Biochemist: A lone tryptophan sits among the hydrophobic side chains of this site, on an HU family DNA-binding protein from Fusobacterium.

The target sequence is: MREKDFLRLYVDLYREKGEKIASAKVAKQKIDSIWETLIESLLKEKKVIFKGIGKFELRETNPRRVVLPFKKKGESSYMLEKKMIPPKKIIKFAAGDNLKKLLNEKECES

The starting minibinder, 83 residues long, is: MSEEEYELLQEEMDIRFEILVKAKKKYPKKGAVKRAFYYMLQGGFFGNLEKQGLEFEFEDEEVKEAVAEGKAEAEEEEEEEDD

Folding the sequences together gives this model.
């Protein structure tokens, strides 16, 4: 299966739903723009669940100063280590069971 | 997010899921579904993540492996075409 075959399936499926997509190039542009919309929505909503597909979730590590207690051998008190953890925004995708079955070539055994 | 925007996104996800179903049926050879999954992600998804300064992670290791396999096979196929 080549990318052009994937794009043909995409166009055909939209045509079945009554939407005409002019070309494979336009189909690829639509795919990309919908990803952009989803990511922008996640920045606002933090979590989006798609029925039968899975869940996209934005997780965020706040910028923070962490103080980690530790003890060296032979000392009765612990020391504090100050570290600066920069903020990170992470999108996590948790696949639903149906999607995992499709991606797993062993689905017939389940 | 507006109800209309969610419905558009859900419809798109349903279409992409159906592509995987059809890919498995029409292309029963190993890797077709994984390549289809990779093709819907490549370029636009990862490019938009990078543009926004976002990291991404699949929670499911089996899904992460499927994407990596689909990417590797897709890159091998494209190299053959370039030659």

Structural biologist: That is the target's Trp35, which the binder's first three helices all touch. The structures and effects we discuss come from a prediction model, and real binding may differ.

Biochemist: Each step mutates the parent, the best binder so far. At the start, its Lys22 touches target Leu9 and Leu13, while Arg35 and Gln42 hydrogen-bond to the target's Met1 backbone and Glu3. How do you rate Lys22Ala/Arg35Met/Gln42Lys?

Structural biologist: Neutral, the model suggests. Lys42 forms a salt bridge with target Glu3 and Met35 rests against target Met1, but Ala22 gives up most of the leucine contact. Gains and losses may cancel, and the parent stays.

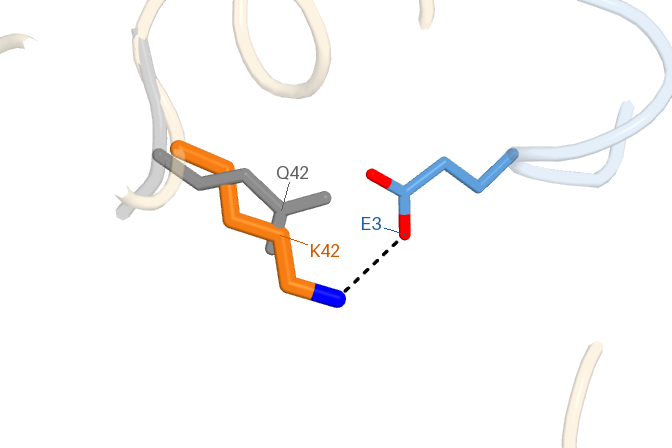
Gln42Lys beside target Glu3, with the old side chain gray, the new one orange and the target blue. Dashes in these pictures mark polar contacts in a single prediction; the text goes by what most predictions agree on, which may be fewer bonds.

Biochemist: Arg16, in binder helix 1, lies against target Ile31 and Trp35 and hydrogen-bonds to the Ile31 backbone. Tyr27, in the following loop, touches target Met1 and Asp5. Is complex formation favoured or disfavoured by Arg16Tyr/Tyr27Phe?

Structural biologist: Favoured, by prediction, so both carry forward. Tyr16 loses the hydrogen bond but adds target Phe6 and Tyr10, while Phe27 keeps the same neighbours. A ring plausibly suits this aromatic cluster better than a charge, though neither mutation is tested alone.

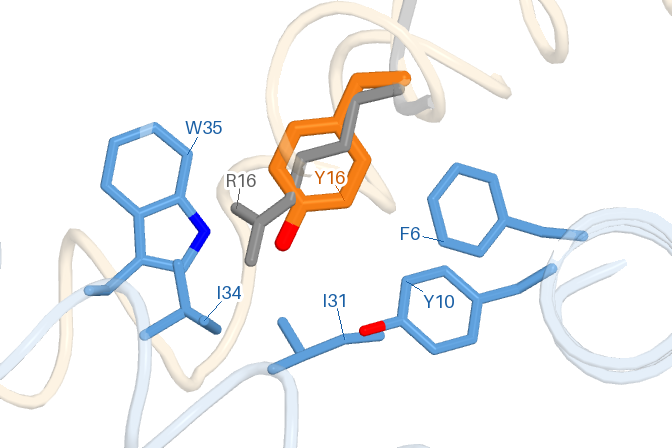
Arg16Tyr among target Phe6, Tyr10, Ile31, Ile34 and Trp35.

Biochemist: Glu55, on the binder's strand, pairs with the backbone of target Lys89 and Ile91, touches Ile90 and forms a salt bridge with Lys88. What happens to binding with Glu55Asp?

Structural biologist: It is expected to be roughly unchanged, so Glu55 stays. The shorter aspartate loses the salt bridge but keeps the backbone pairing, which may matter more here.

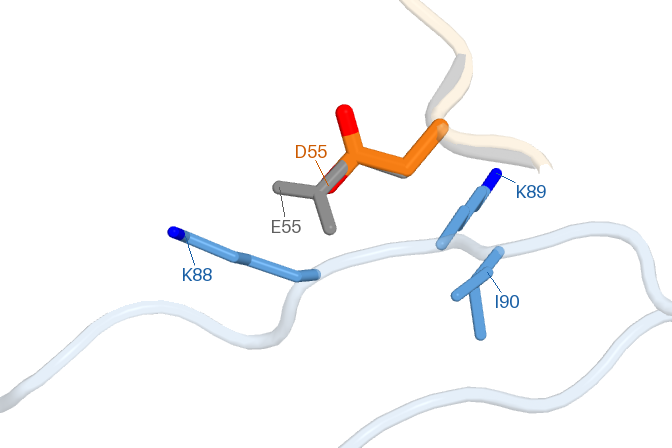
Glu55Asp with target Lys88, Lys89 and Ile90.

Biochemist: Binder Leu9 sits against target Thr37, Leu38 and Phe50. Binder Glu57 pairs with the target strand and forms a salt bridge with its Lys92. Does the design bind better with Leu9Phe/Glu57Arg?

Structural biologist: No, predicted binding is about the same, and neither is kept. Phe9 also reaches target Ile34, while Arg57 loses the salt bridge but retains the backbone pairing. Both positions may be tolerant, or the effects may offset each other.

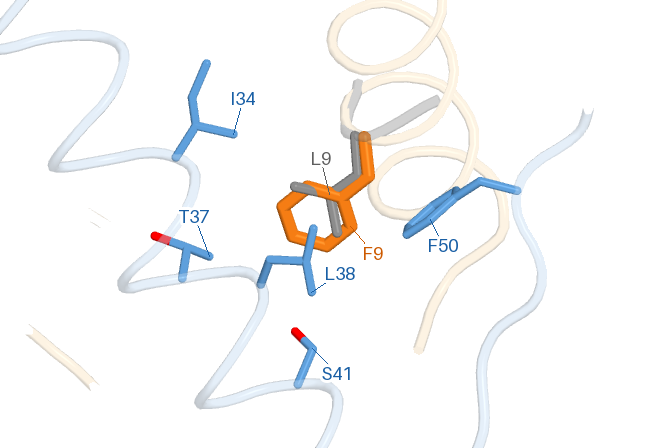
Leu9Phe with target Ile34, Thr37, Leu38, Ser41 and Phe50.

Biochemist: Gly31, in a binder loop, has no consistent partner, and Ala36 in helix 2 touches target Met1. Does the Gly31Asn/Ala36Val variant hold on more tightly?

Structural biologist: Seemingly not; its modelled grip loosens, and the parent stands. Val36 adds target Phe6, and Asn31 still finds no lasting contact. Perhaps the loop needs glycine's flexibility, or the beta-branched valine sits poorly in a helix.

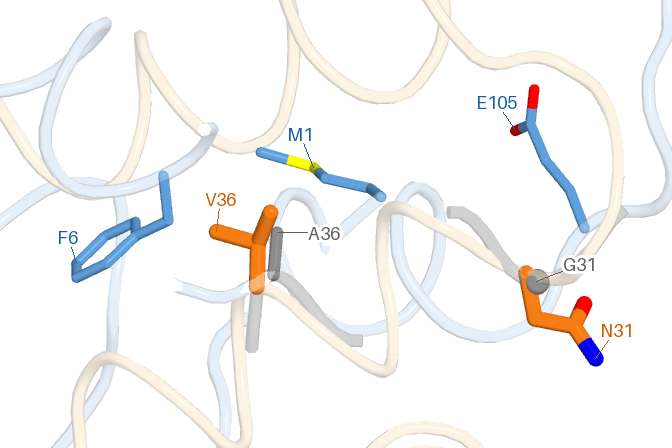
Gly31Asn/Ala36Val with target Met1, Phe6 and Glu105.

Biochemist: Glu12, in binder helix 1, hydrogen-bonds to target Tyr10 and Tyr14 and touches Ile34. How do you rate Glu12Tyr?

Structural biologist: Harmful, by prediction, so it is dropped. Tyr12 finds a hydrogen bond to target Lys30 but loses those to the tyrosines. A carboxylate can accept bonds from both hydroxyls, an arrangement the bulkier ring probably cannot reproduce.

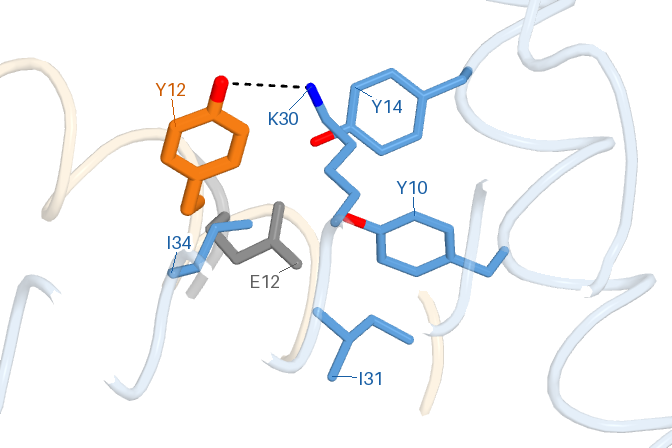
Glu12Tyr with target Tyr10, Tyr14, Lys30, Ile31 and Ile34.

Biochemist: Binder Lys22 lies on target Leu9 and Leu13. In helix 3, Lys51 only grazes target Glu36, and Gln52 brushes target Ile39, Glu40 and Leu43. Is complex formation favoured or disfavoured by Lys22Leu/Lys51Arg/Gln52Met?

Structural biologist: Favoured in the model, and this becomes the parent. Leu22 keeps both target leucines, Arg51 forms a salt bridge with target Glu36, and Met52 settles against target Ile39 and Glu40. Better hydrophobic matching and the new charge pair could each contribute, but their shares cannot be separated.

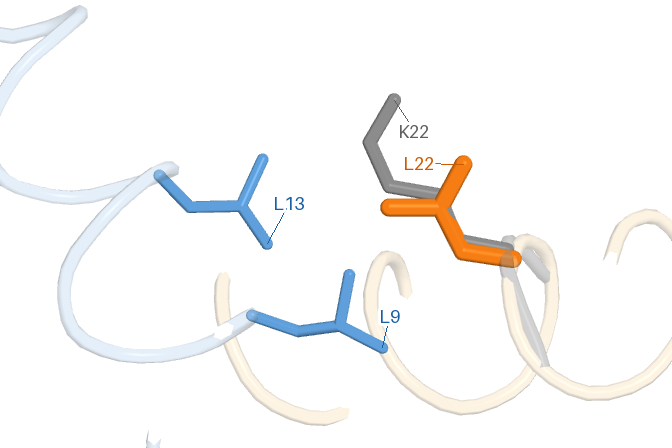
Lys22Leu beside target Leu9 and Leu13.

Biochemist: Gly43, in binder helix 2, makes only glancing contact with target Asp32. What happens if we go with Gly43Leu?

Structural biologist: Predicted binding improves, and Leu43 joins the parent. It reaches target Glu3, Phe6, Leu7, Lys28 and Ile31. This lone mutation earns the credit, probably by filling a largely hydrophobic hollow that glycine leaves empty.

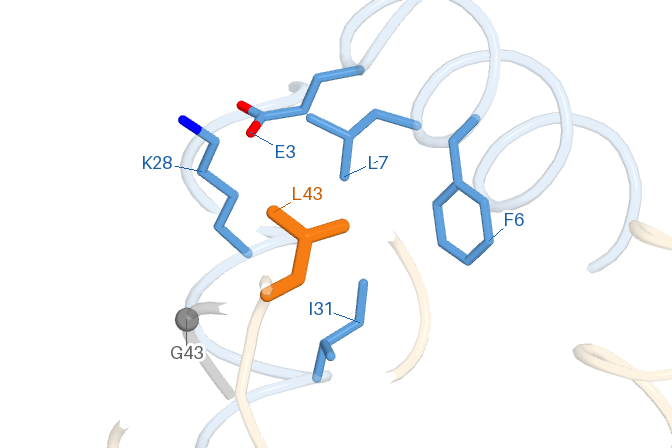
Gly43Leu among target Glu3, Phe6, Leu7, Lys28 and Ile31.

Biochemist: Binder Leu9 still touches target Thr37, Leu38 and Phe50, and binder Arg35 bonds to the target's Met1 backbone. Is binding better with Leu9Ile/Arg35Met?

Structural biologist: No, it is computed to be about the same, so neither is adopted. Ile9 adds target Ile34, and Met35 trades the hydrogen bond for contact with target Met1. The binder's amino-terminal end loses some contacts, which may offset any gain.

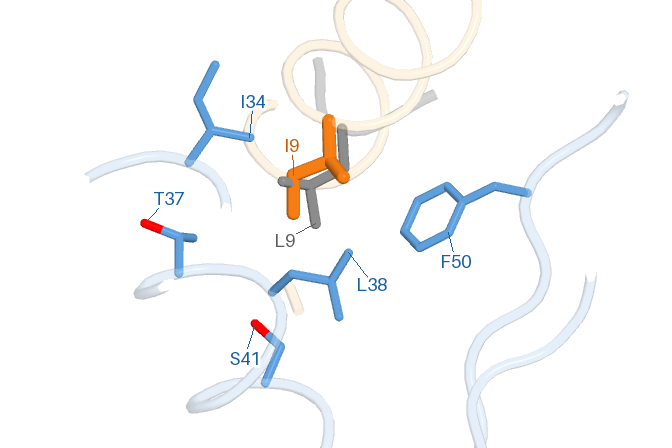
Leu9Ile with target Ile34, Thr37, Leu38, Ser41 and Phe50.

Biochemist: Leu20, in binder helix 1, leans on target Leu102. Does the Leu20Met variant hold on more tightly?

Structural biologist: Seemingly not; its predicted grip stays similar, and Leu20 remains. Methionine also reaches target Leu99, but leucine presumably covers this nonpolar patch well enough already.

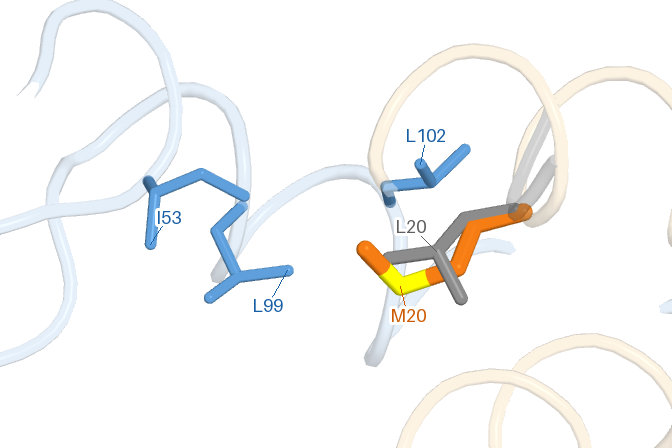
Leu20Met with target Ile53, Leu99 and Leu102.

Biochemist: Back at the binder leucine facing target Thr37, Leu38 and Phe50, how do you rate Leu9Ile alone?

Structural biologist: Most likely neutral, going by the model, so the parent is unchanged. Ile9 again adds target Ile34, while binder Glu5 loses its hydrogen bond to target Ser41. The position seems to accept several hydrophobic shapes.

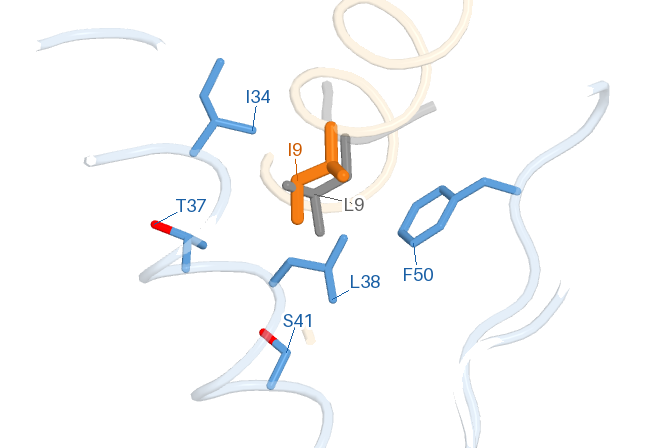
Leu9Ile beside target Ile34, Thr37, Leu38, Ser41 and Phe50.

Biochemist: In binder helix 2, Met40 nestles against target Phe6, Trp35 and Ile53, with a backbone hydrogen bond to that tryptophan, and Arg35 bonds to target Met1. Is complex formation favoured or disfavoured by Arg35Tyr/Met40Trp?

Structural biologist: Strongly disfavoured in the prediction, and the pair is discarded. Tyr35 rests on target Met1 and Trp40 adds target Leu99, but both hydrogen bonds vanish. I suspect the rigid indole crowds a space that suits flexible methionine. Binder position 35 tolerates methionine in other steps, though that does not clear the tyrosine.

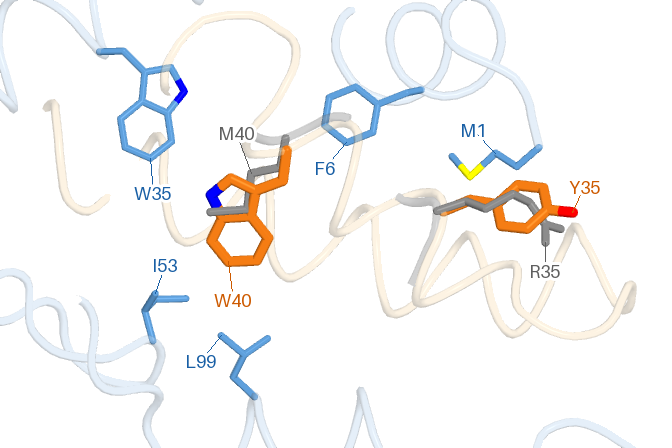
Arg35Tyr/Met40Trp with target Met1, Phe6, Trp35, Ile53 and Leu99.

Biochemist: In this parent, Gln42 has no stable partner on the target. What happens with Gln42Lys alone?

Structural biologist: Nothing really; expected binding is roughly unchanged, and Gln42 stays. The lysine forms a salt bridge with target Glu3, but such pairs often gain little when water competes for both charges, which may apply here.

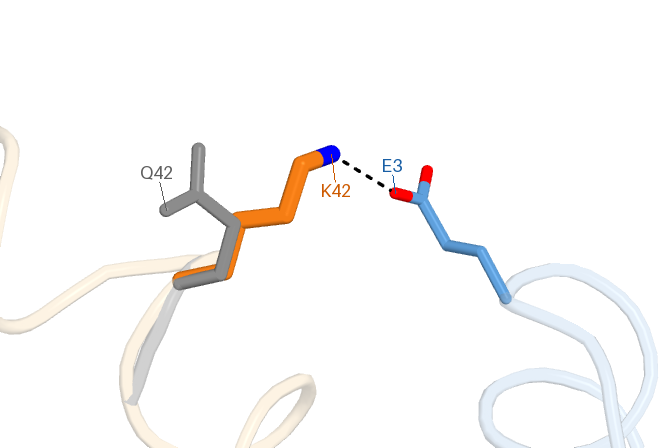
Gln42Lys next to target Glu3.

Biochemist: Val33, in binder helix 2, touches target Leu102 and Leu103, and nearby Arg35 has its bond to target Met1. Does the Val33Lys/Arg35Met variant hold on more tightly?

Structural biologist: Seemingly not; the computed grip is similar, and neither carries forward. Lys33 loses target Leu103 but still touches Leu102 and hydrogen-bonds to its backbone, while Met35 lies against target Met1. Lysine's long hydrocarbon stem may partly stand in for valine.

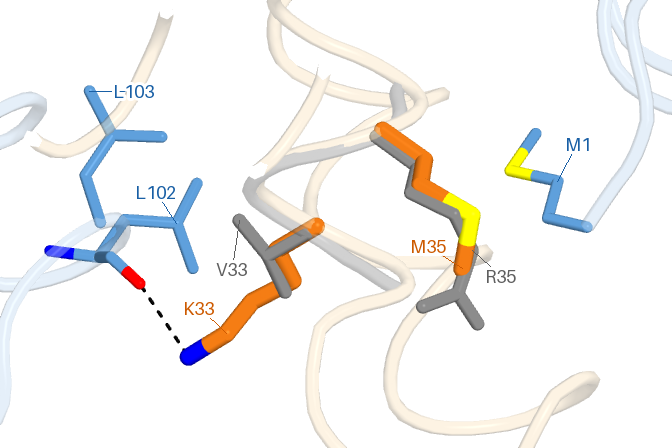
Val33Lys/Arg35Met with target Met1, Leu102 and Leu103.

Biochemist: Phe17, in binder helix 1, contacts target Gly52, Ile53, Asn98 and Leu102. Binder Leu9 and Arg35 have the same partners as before. Is binding better with Leu9Ile/Phe17Tyr/Arg35Met?

Structural biologist: No, about the same by prediction, so the parent stays. Tyr17 keeps those neighbours except target Ile53, and the other mutations repeat their earlier contacts. Since that pair is neutral by itself, the added hydroxyl appears merely tolerated.

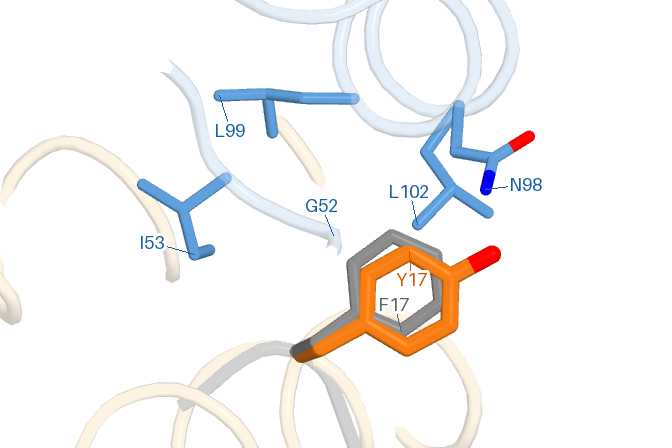
Phe17Tyr with target Gly52, Ile53, Asn98, Leu99 and Leu102.

Biochemist: Phe45, in binder helix 3, sits against target Trp35, Ile39 and Phe56, and binder Ala36 touches target Met1. How do you rate Ala36Val/Phe45Trp?

Structural biologist: Harmful, the model says, and neither is kept. Trp45 adds target Leu38 and Ile91, and Val36 adds target Phe6, yet binder Glu5 loses its contacts. The extra bulk may shift how the binder sits. Val36 appears in two losing variants, which is suspicious, but it is never tested alone.

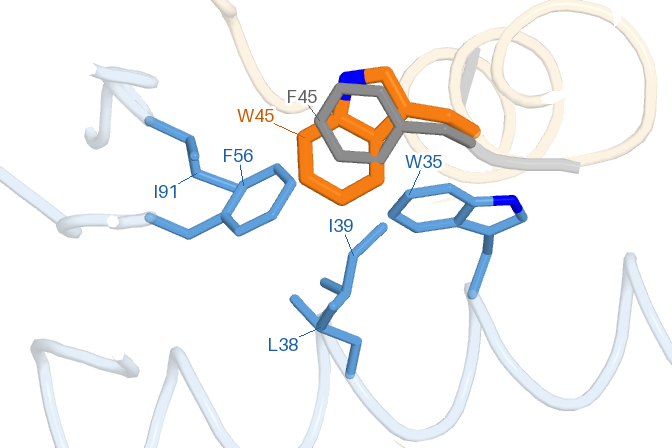
Phe45Trp with target Trp35, Leu38, Ile39, Phe56 and Ile91.

Biochemist: Which design comes out best overall?

Structural biologist: The one carrying Arg16Tyr/Lys22Leu/Tyr27Phe/Gly43Leu/Lys51Arg/Gln52Met. It is predicted to be far better than the start, with a confidently modelled interface. In that complex, Arg51 pairs with target Asp32 instead of Glu36, so its partner is uncertain.

Its sequence is: MSEEEYELLQEEMDIYFEILVLAKKKFPKKGAVKRAFYYMLQLGFFGNLERMGLEFEFEDEEVKEAVAEGKAEAEEEEEEEDD

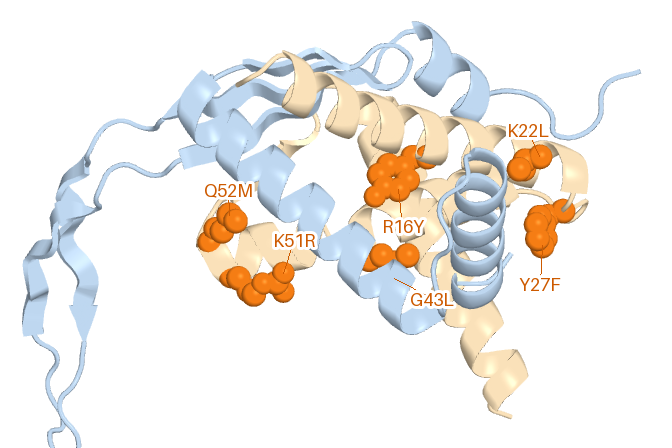
The whole final complex, with the target pale blue, the binder pale orange and the side chains that differ from the start as orange spheres.

Biochemist: So what does this target want from a binder?

Structural biologist: The predictions favour snug hydrophobic cover around target Phe6, Ile31 and Trp35. The binder supplies it with an aromatic ring at 16, methionine at 40, phenylalanine at 45 and, the clearest single gain, leucine at 43. They also favour a carboxylate at binder position 12, facing target Tyr10 and Tyr14. Nonpolar residues at binder positions 22, 27 and 52 and arginine at 51 belong to winning combinations, as does Tyr16, without individual proof.

The binder's strand keeps its backbone pairing with target Ile91 and Phe93 through side-chain changes, while binder positions 9, 17 and 20 accept similar hydrophobic or aromatic residues. Adding or removing a single salt bridge makes little predicted difference. The predictions argue against tyrosine at 12 and against the combinations that enlarge binder positions 36, 40 or 45, where extra contacts come with weaker expected binding.